# Side-chain replacements in a minibinder against a Streptomyces STAS domain protein

The target was a STAS domain-containing protein from Streptomyces.

Target sequence: MSSVSGSDDRPSDPTRSHAAGLPYLSQHEQEGAWVVAVHGAFDSNSTPSLSAALEAGAASFSKVVVDAAGLTIADSTVLNVLLTFNRTAAARLYVARPAPPLRRVLELTGADTVLDIRPTVEDALAP

Starting minibinder sequence: SEEIEELKNLFKKASDGEVTVYIYVKGGNLKLKVEEESEEVKELVELFKKRAKKAEKKLKDDDFELSAKYKVKDGKLQIVDISLKRRKEKSQ

Folding the sequences together gives this model.
Amino acid sequence: MSSVSGSDDRPSDPTRSHAAGLPYLSQHEQEGAWVVAVHGAFDSNSTPSLSAALEAGAASFSKVVVDAAGLTIADSTVLNVLLTFNRTAAARLYVARPAPPLRRVLELTGADTVLDIRPTVEDALAP
Amino acid sequence: SEEIEELKNLFKKASDGEVTVYIYVKGGNLKLKVEEESEEVKELVELFKKRAKKAEKKLKDDDFELSAKYKVKDGKLQIVDISLKRRKEKSQ
């Protein structure tokens, strides 16, 4: 007597989150500033969430810090979001901890002369 | 740094205007192409060459094309657009 159960071995795991390699960000207040930490490869599909986080910070804080240590550049869309925010927002923008690939692009384009780049989040938070 | 101070001084002297700079990196070599060459643009290009030489060892195996559109208004530099194309595929 044998029976074959054609059911799935197990249910799909519903805990697929940002750990699945999708870009994500977190945001919080720190020392009177809004800190947005970015992770992964942001592109035109994901940069609207970055814009929203920056604008949310500018609504309540005079300083916004993007912690870029986890940011991987997929295209130039992230830079254009940062440049537009830096040009148009009332809050001061700091970009902390750019990884070498981003730092290289900033240096080649001169964007590091327009954006306020800091080696650490603590330095960006300092008065 | 002294380089940022040089850029600020350059832009304070620059006439209002707009320029596109193309930046090619191939095999660790940097090439710049500029669509217009006024005196302000020449100085900007030389400064970018200087910065690129400092970054040269970081470029060794990257192949990419950048373009950046710059605008100077009232002595202030704006970077109005950056386009990056990264192609690492070299299969033939």
């Amino acid at each position: 007597m044998s029976s074959v159960s054609g059911s799935d071995d197990r249910p799909s795991d519903p805990t697929r989150s940002h750990a699945a390699g999708l870009p994500y960000l977190s945001q919080h207040e720190q020392e009177g500033a809004w800190v947005v930490a970015v992770h992964g490869a942001f592109d035109s599909n994901s940069t609207p969430s970055l814009s929203a986080a920056l604008e949310a910070g500018a609504a309540s804080f005079s300083k916004v810090v993007v912690d870029a240590a986890g940011l991987t550049i997929a295209d130039s869309t992230v830079l254009n979001v940062l440049l537009t925010f830096n040009r148009t927002a009332a809050a001061r923008l700091y970009v902390a901890r750019p990884a070498p690939p981003l730092r290289r692009v900033l240096e080649l384009t001169g964007a590091d002369t327009v954006l306020d780049i800091r080696p650490t989040v603590e330095d960006a938070l300092a008065p | 740094s002294e380089e940022i101070e040089e850029l600020k001084n350059l832009f304070k002297k620059a006439s209002d205007g707009e320029v596109t700079v193309y930046i090619y990196v191939k095999g660790g070599n940097l090439k710049l192409k500029v669509e217009e060459e006024s005196e302000e643009v020449k100085e900007l290009v030389e400064l970018f060459k200087k910065r690129a030489k400092k970054a040269e060892k970081k470029l060794k195996d990257d192949d990419f094309e950048l373009s950046a559109k710059y605008k100077v208004k009232d002595g202030k530099l704006q970077i109005v657009d950056i386009s990056l194309k990264r192609r690492k595929e070299k299969s033939q």

All structures and binding effects described here came from computation, and none was measured.

## Round 1: D62E

After D62E, the binder was predicted to bind as before. Asp62, in a binder loop, had no stable contact with the target, whereas the longer glutamate formed a salt bridge with the target's Arg104. Such pairs often gain little when water competes for both charges, which may have applied here. The starting design remained the template, the best design so far and the basis for the next replacement.

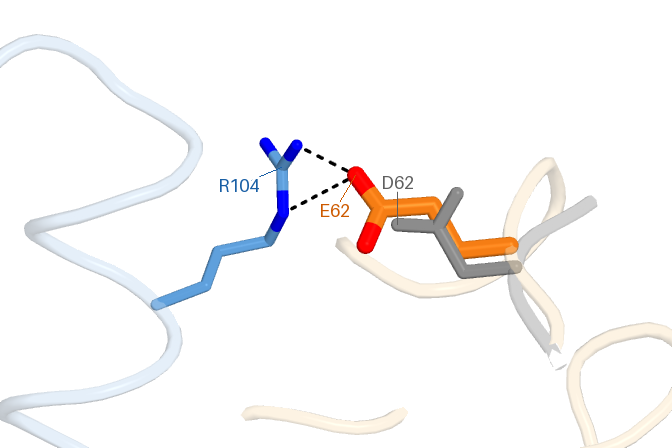
D62E beside the target's Arg104, with the old side chain in gray, the new one in orange and target residues in blue. These views use one predicted model apiece and draw its polar contacts as dashes; a bond that most other predictions lack is treated as absent in the text.

## Round 2: A52Q

The predicted binding verdict on A52Q was no real change. Ala52, in the binder's second helix, only grazed the target's Leu108, and glutamine did no more despite its length and polar amide. The replacement was not kept.

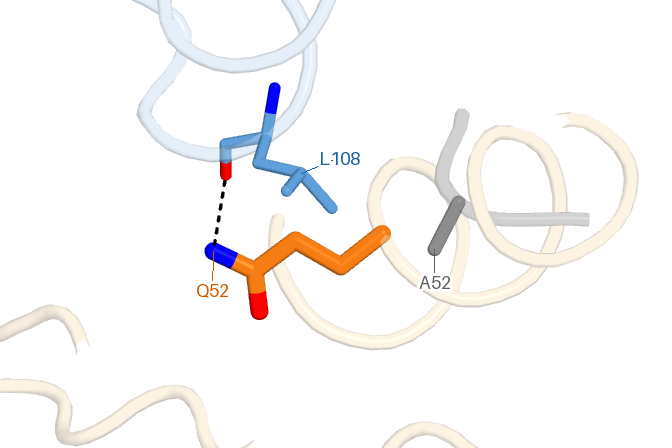
A52Q with the target's Leu108.

## Round 3: F64H

For the F64H variant, predicted affinity declined. Phe64, on the binder's third strand, had rested against the target's Leu108. Histidine made no lasting contact, and the binder's Leu84 also lost its packing against the target's Asp75. The smaller, more polar ring was probably a poorer partner for leucine, and the template kept Phe64.

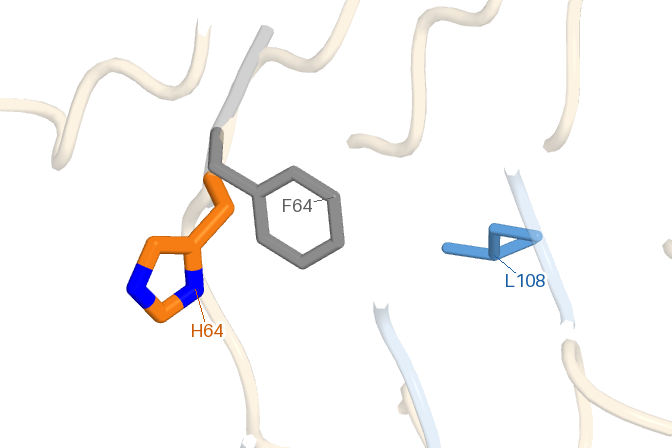
F64H with the target's Leu108.

## Round 4: L77E

L77E was notable because it severely impaired predicted binding. Leu77, on the binder's fourth strand, had packed against the target's Val114. With glutamate there, the binder could not be placed reliably on the target. A likely reason was the cost of shedding water from a charged group to set it against a nonpolar side chain. Leu77 stayed.

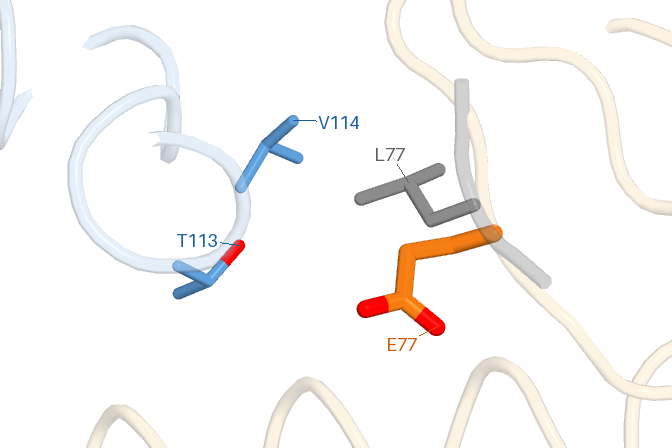
L77E with the target's Thr113 and Val114.

## Round 5: I82Q

After I82Q, the binder was expected to bind far more loosely. Ile82, also on the fourth strand, had fitted its side chain against the target's Ser76, Leu79, Leu83 and Thr109, while its backbone hydrogen-bonded to Ser76 and Asn80. The glutamine variant yielded no trustworthy model of the complex. Losing the branched hydrocarbon from this largely nonpolar site probably unseated the strand, and the template was unchanged.

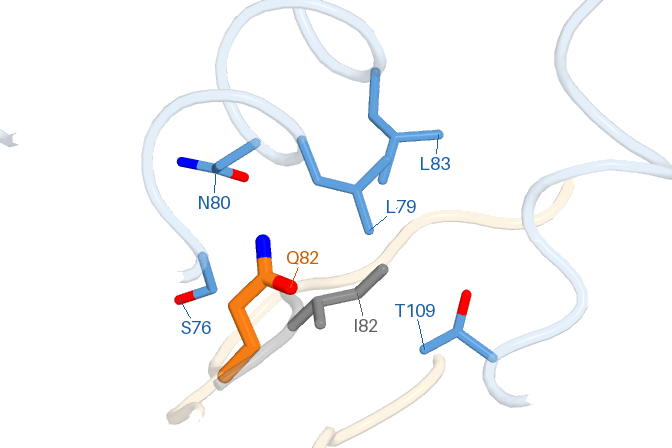
I82Q among the target's Ser76, Leu79, Asn80, Leu83 and Thr109.

## Round 6: K73E

With K73E, the computed verdict was that binding held steady. Neither lysine nor glutamate at this position on the binder's third strand engaged the target consistently, so reversing the charge apparently had little to act on. The replacement was set aside.

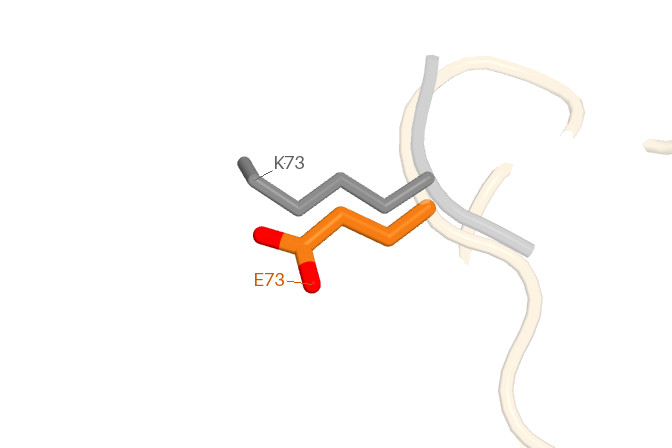
K73E, with no target residue close enough to be drawn.

## Round 7: F64Y

For the F64Y variant, predicted affinity improved. Tyrosine lay against the target's Leu108, as the binder's Phe64 had, preserving the six-membered aromatic ring that histidine lacked. That ring seemed to suit the leucine, but the added hydroxyl showed no hydrogen bond to the target, so the contacts left the gain unexplained. This variant became the template.

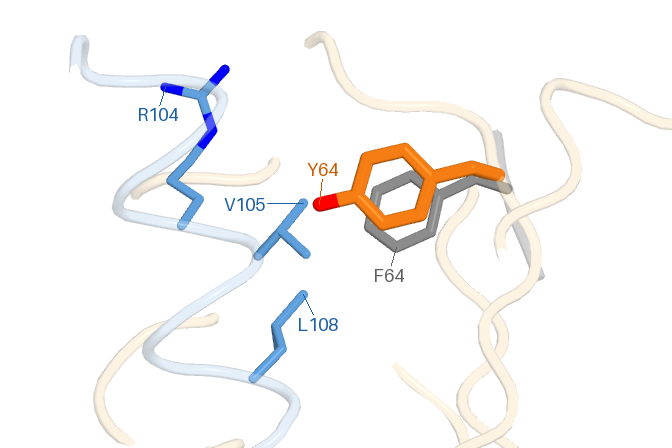
F64Y with the target's Arg104, Val105 and Leu108.

## Round 8: I82A

I82A merited attention because it sharply weakened predicted binding. Alanine cut the binder's Ile82 back to a methyl group, too short to fill the space among the target's Ser76, Leu79, Leu83 and Thr109, and no dependable bound arrangement emerged. Together with the glutamine result, this suggested that the site needed both bulk and nonpolar character. Ile82 was retained.

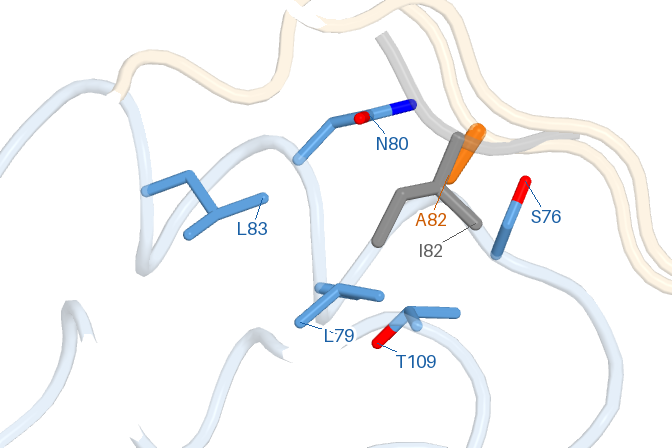
I82A among the target's Ser76, Leu79, Asn80, Leu83 and Thr109.

## Round 9: K58Q

After K58Q, the binder was predicted to bind about as well as the template. In that template, Lys58 on the binder's second helix formed a salt bridge with the target's Glu107. Neutral glutamine gave this up and leaned against the target's Arg104 instead. Either the bridge was worth little or the new packing made up for it. Lys58 stayed.

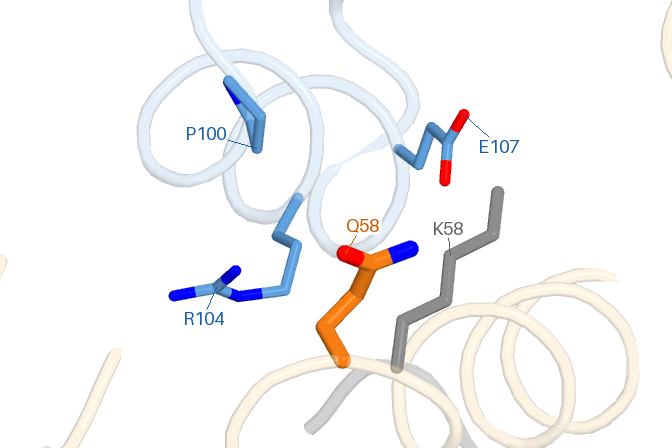
K58Q with the target's Pro100, Arg104 and Glu107.

## Round 10: L30Q

The verdict on L30Q was much worse predicted binding. Leu30, on the binder's second strand, only brushed the target's Leu108, as did glutamine, so the changes lay elsewhere. The binder lost the salt bridges that Lys58 and Asp62 made in the template, to the target's Glu107 and Arg104 respectively, and its Leu59 came away from Leu108. Its Phe48 gained packing against the target's Thr109.

Leu30 may have supported the binder's own core, with a polar substitute disturbing the second helix and the loop after it. The replacement was discarded.

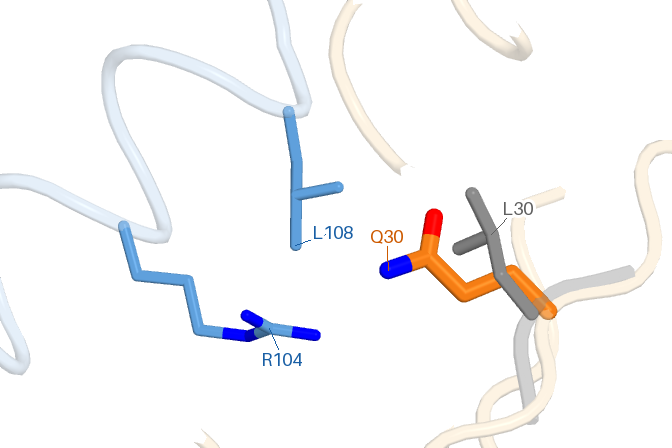
L30Q with the target's Arg104 and Leu108.

## Round 11: F11Y

For the F11Y variant, computed affinity rose. Phe11, in the binder's first helix, had no persistent contact with the target, but tyrosine formed a hydrogen bond to the target's Thr113. The added hydroxyl plausibly explained the gain, since it supplied a polar partner while preserving the ring. Elsewhere, the binder's Ala55 settled against the target's Leu108 as Leu59 left it. F11Y joined F64Y in the template.

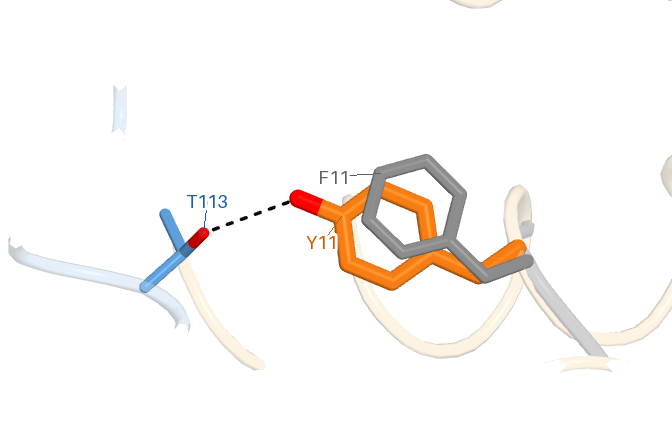
F11Y with the target's Thr113.

## Round 12: I4V

I4V was of interest because it impaired predicted binding. Ile4, in the binder's first helix, had packed against the target's Thr113. Valine still did so, and the binder's Leu84 even gained contact with the target's Val105, so no lost contact accounted for the decline. Valine is one carbon smaller and less comfortable in helices, and either may have mattered. The template kept Ile4.

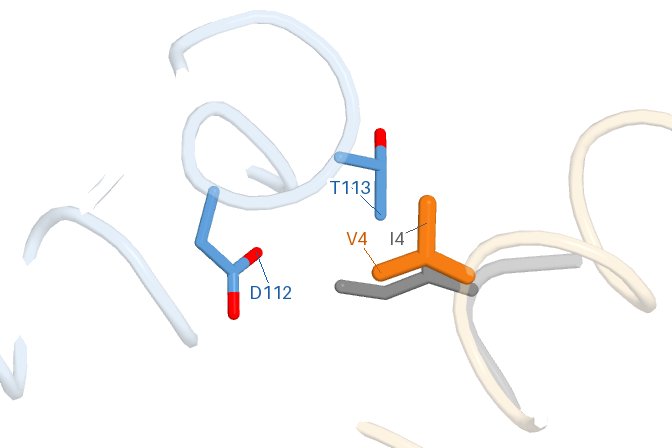
I4V with the target's Asp112 and Thr113.

## Round 13: A55L

After A55L, the binder was predicted to bind more tightly. Ala55, in the binder's second helix, had reached only the target's Leu108, whereas leucine covered both Glu107 and Leu108. The binder's Leu59 also came to rest against Arg104 and Leu108, while the salt bridge from Lys58 to Glu107 disappeared. Broader nonpolar coverage of this target helix apparently outweighed the lost charge pair. A55L was carried into the template.

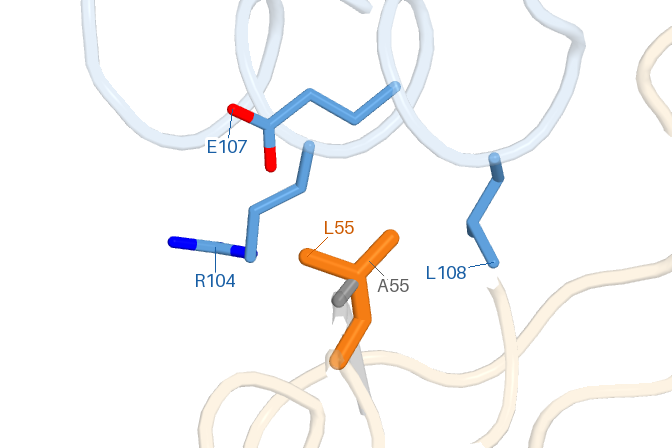
A55L with the target's Arg104, Glu107 and Leu108.

## Round 14: R51N

For R51N, the modelled verdict was weaker binding. Arg51, in the binder's second helix, had lain along the target's Glu107 and formed a salt bridge with Asp112. The shorter, uncharged asparagine made only a hydrogen bond to the backbone of Glu107. The binder's Lys58 regained its bridge to Glu107, but this seemingly could not make up for arginine's reach and charge. Arg51 was retained.

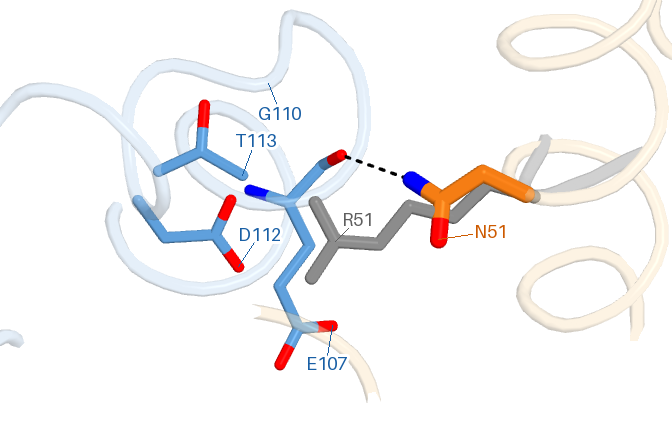
R51N with the target's Glu107, Gly110, Asp112 and Thr113.

## Round 15: Q78E

For the Q78E variant, predicted affinity held steady. Gln78, on the binder's fourth strand, had packed against the target's Arg87. Glutamate kept that contact and added a salt bridge, but the attraction may have been offset by the cost of pulling the charges from water. The template did not change.

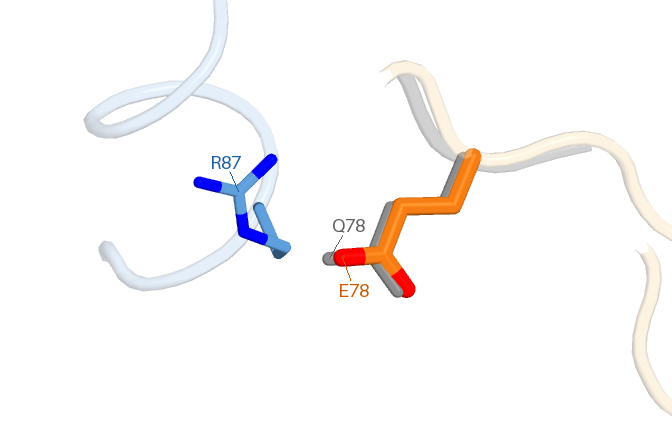
Q78E with the target's Arg87.

## Round 16: K8R

K8R was notable for leaving predicted binding about where it was. Lys8, in the binder's first helix, had scarcely reached the target's Thr113, while arginine donated a hydrogen bond to that residue's backbone. Ordering a long, flexible side chain may have cost as much as the bond returned. The replacement was not adopted.

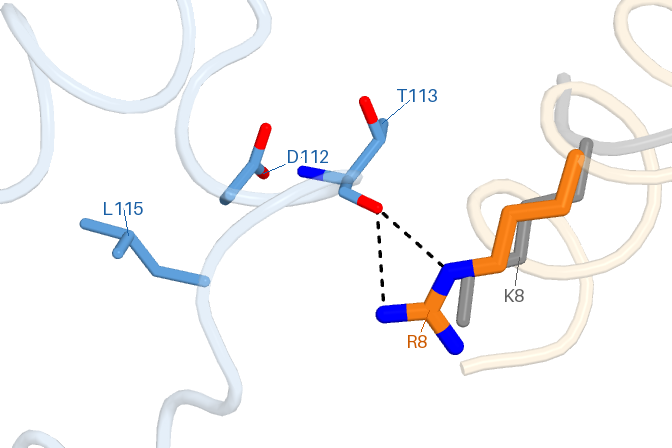
K8R with the target's Asp112, Thr113 and Leu115.

## The resulting design

The best design was the template from round 13, carrying F11Y, A55L and F64Y. It was predicted to bind far better than the starting design, and its interface was modelled with confidence.

Final sequence: SEEIEELKNLYKKASDGEVTVYIYVKGGNLKLKVEEESEEVKELVELFKKRAKKLEKKLKDDDYELSAKYKVKDGKLQIVDISLKRRKEKSQ

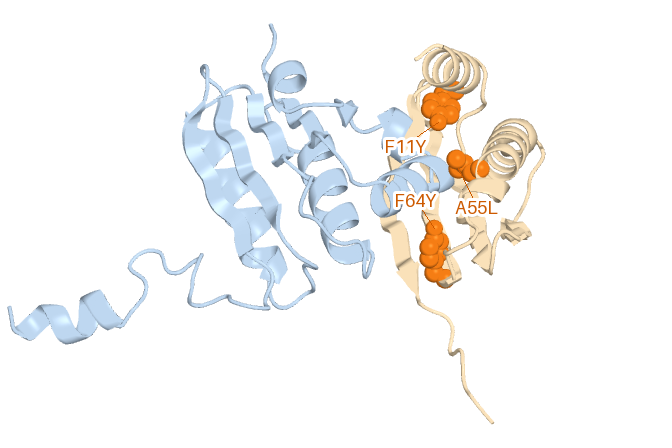
The whole final complex, with the target in pale blue, the binder in pale orange and the side chains that differ from the start as orange spheres.

## What the predictions favored

The predictions favored substantial nonpolar side chains on the binder's fourth strand. Ile82 sat against the target's Ser76, Leu79, Leu83 and Thr109, and Leu77 against Val114. Between them, the untested Ile79 met the target's Leu83, Ala111 and Val114, while the backbone of the binder's Ile82 and Leu84 added hydrogen bonds to Ser76.

The target's Leu108 was a second focus, surrounded by the binder's Ile23, Leu55, Leu59, Tyr64 and Leu66. There the models preferred leucine to alanine at position 55, and tyrosine to phenylalanine at 64. Around the target's Asp112 and Thr113, they favored a long, positively charged Arg51, a hydrogen-bonding Tyr11 and the packing of Ile4.

The changes to avoid, by these predictions, were above all a small or polar residue at binder position 82, an acid at 77 and a polar residue at 30, even though Leu30 hardly met the target. Histidine at 64, valine at 4 and asparagine at 51 also cost predicted affinity. Added salt bridges or hydrogen bonds from positions 8, 62 and 78 brought no clear benefit, and positions 52, 58 and 73 tolerated the replacements tried. Overall, the predictions favored preserving the nonpolar anchors, covering Leu108 well and keeping the polar contacts of Tyr11 and Arg51.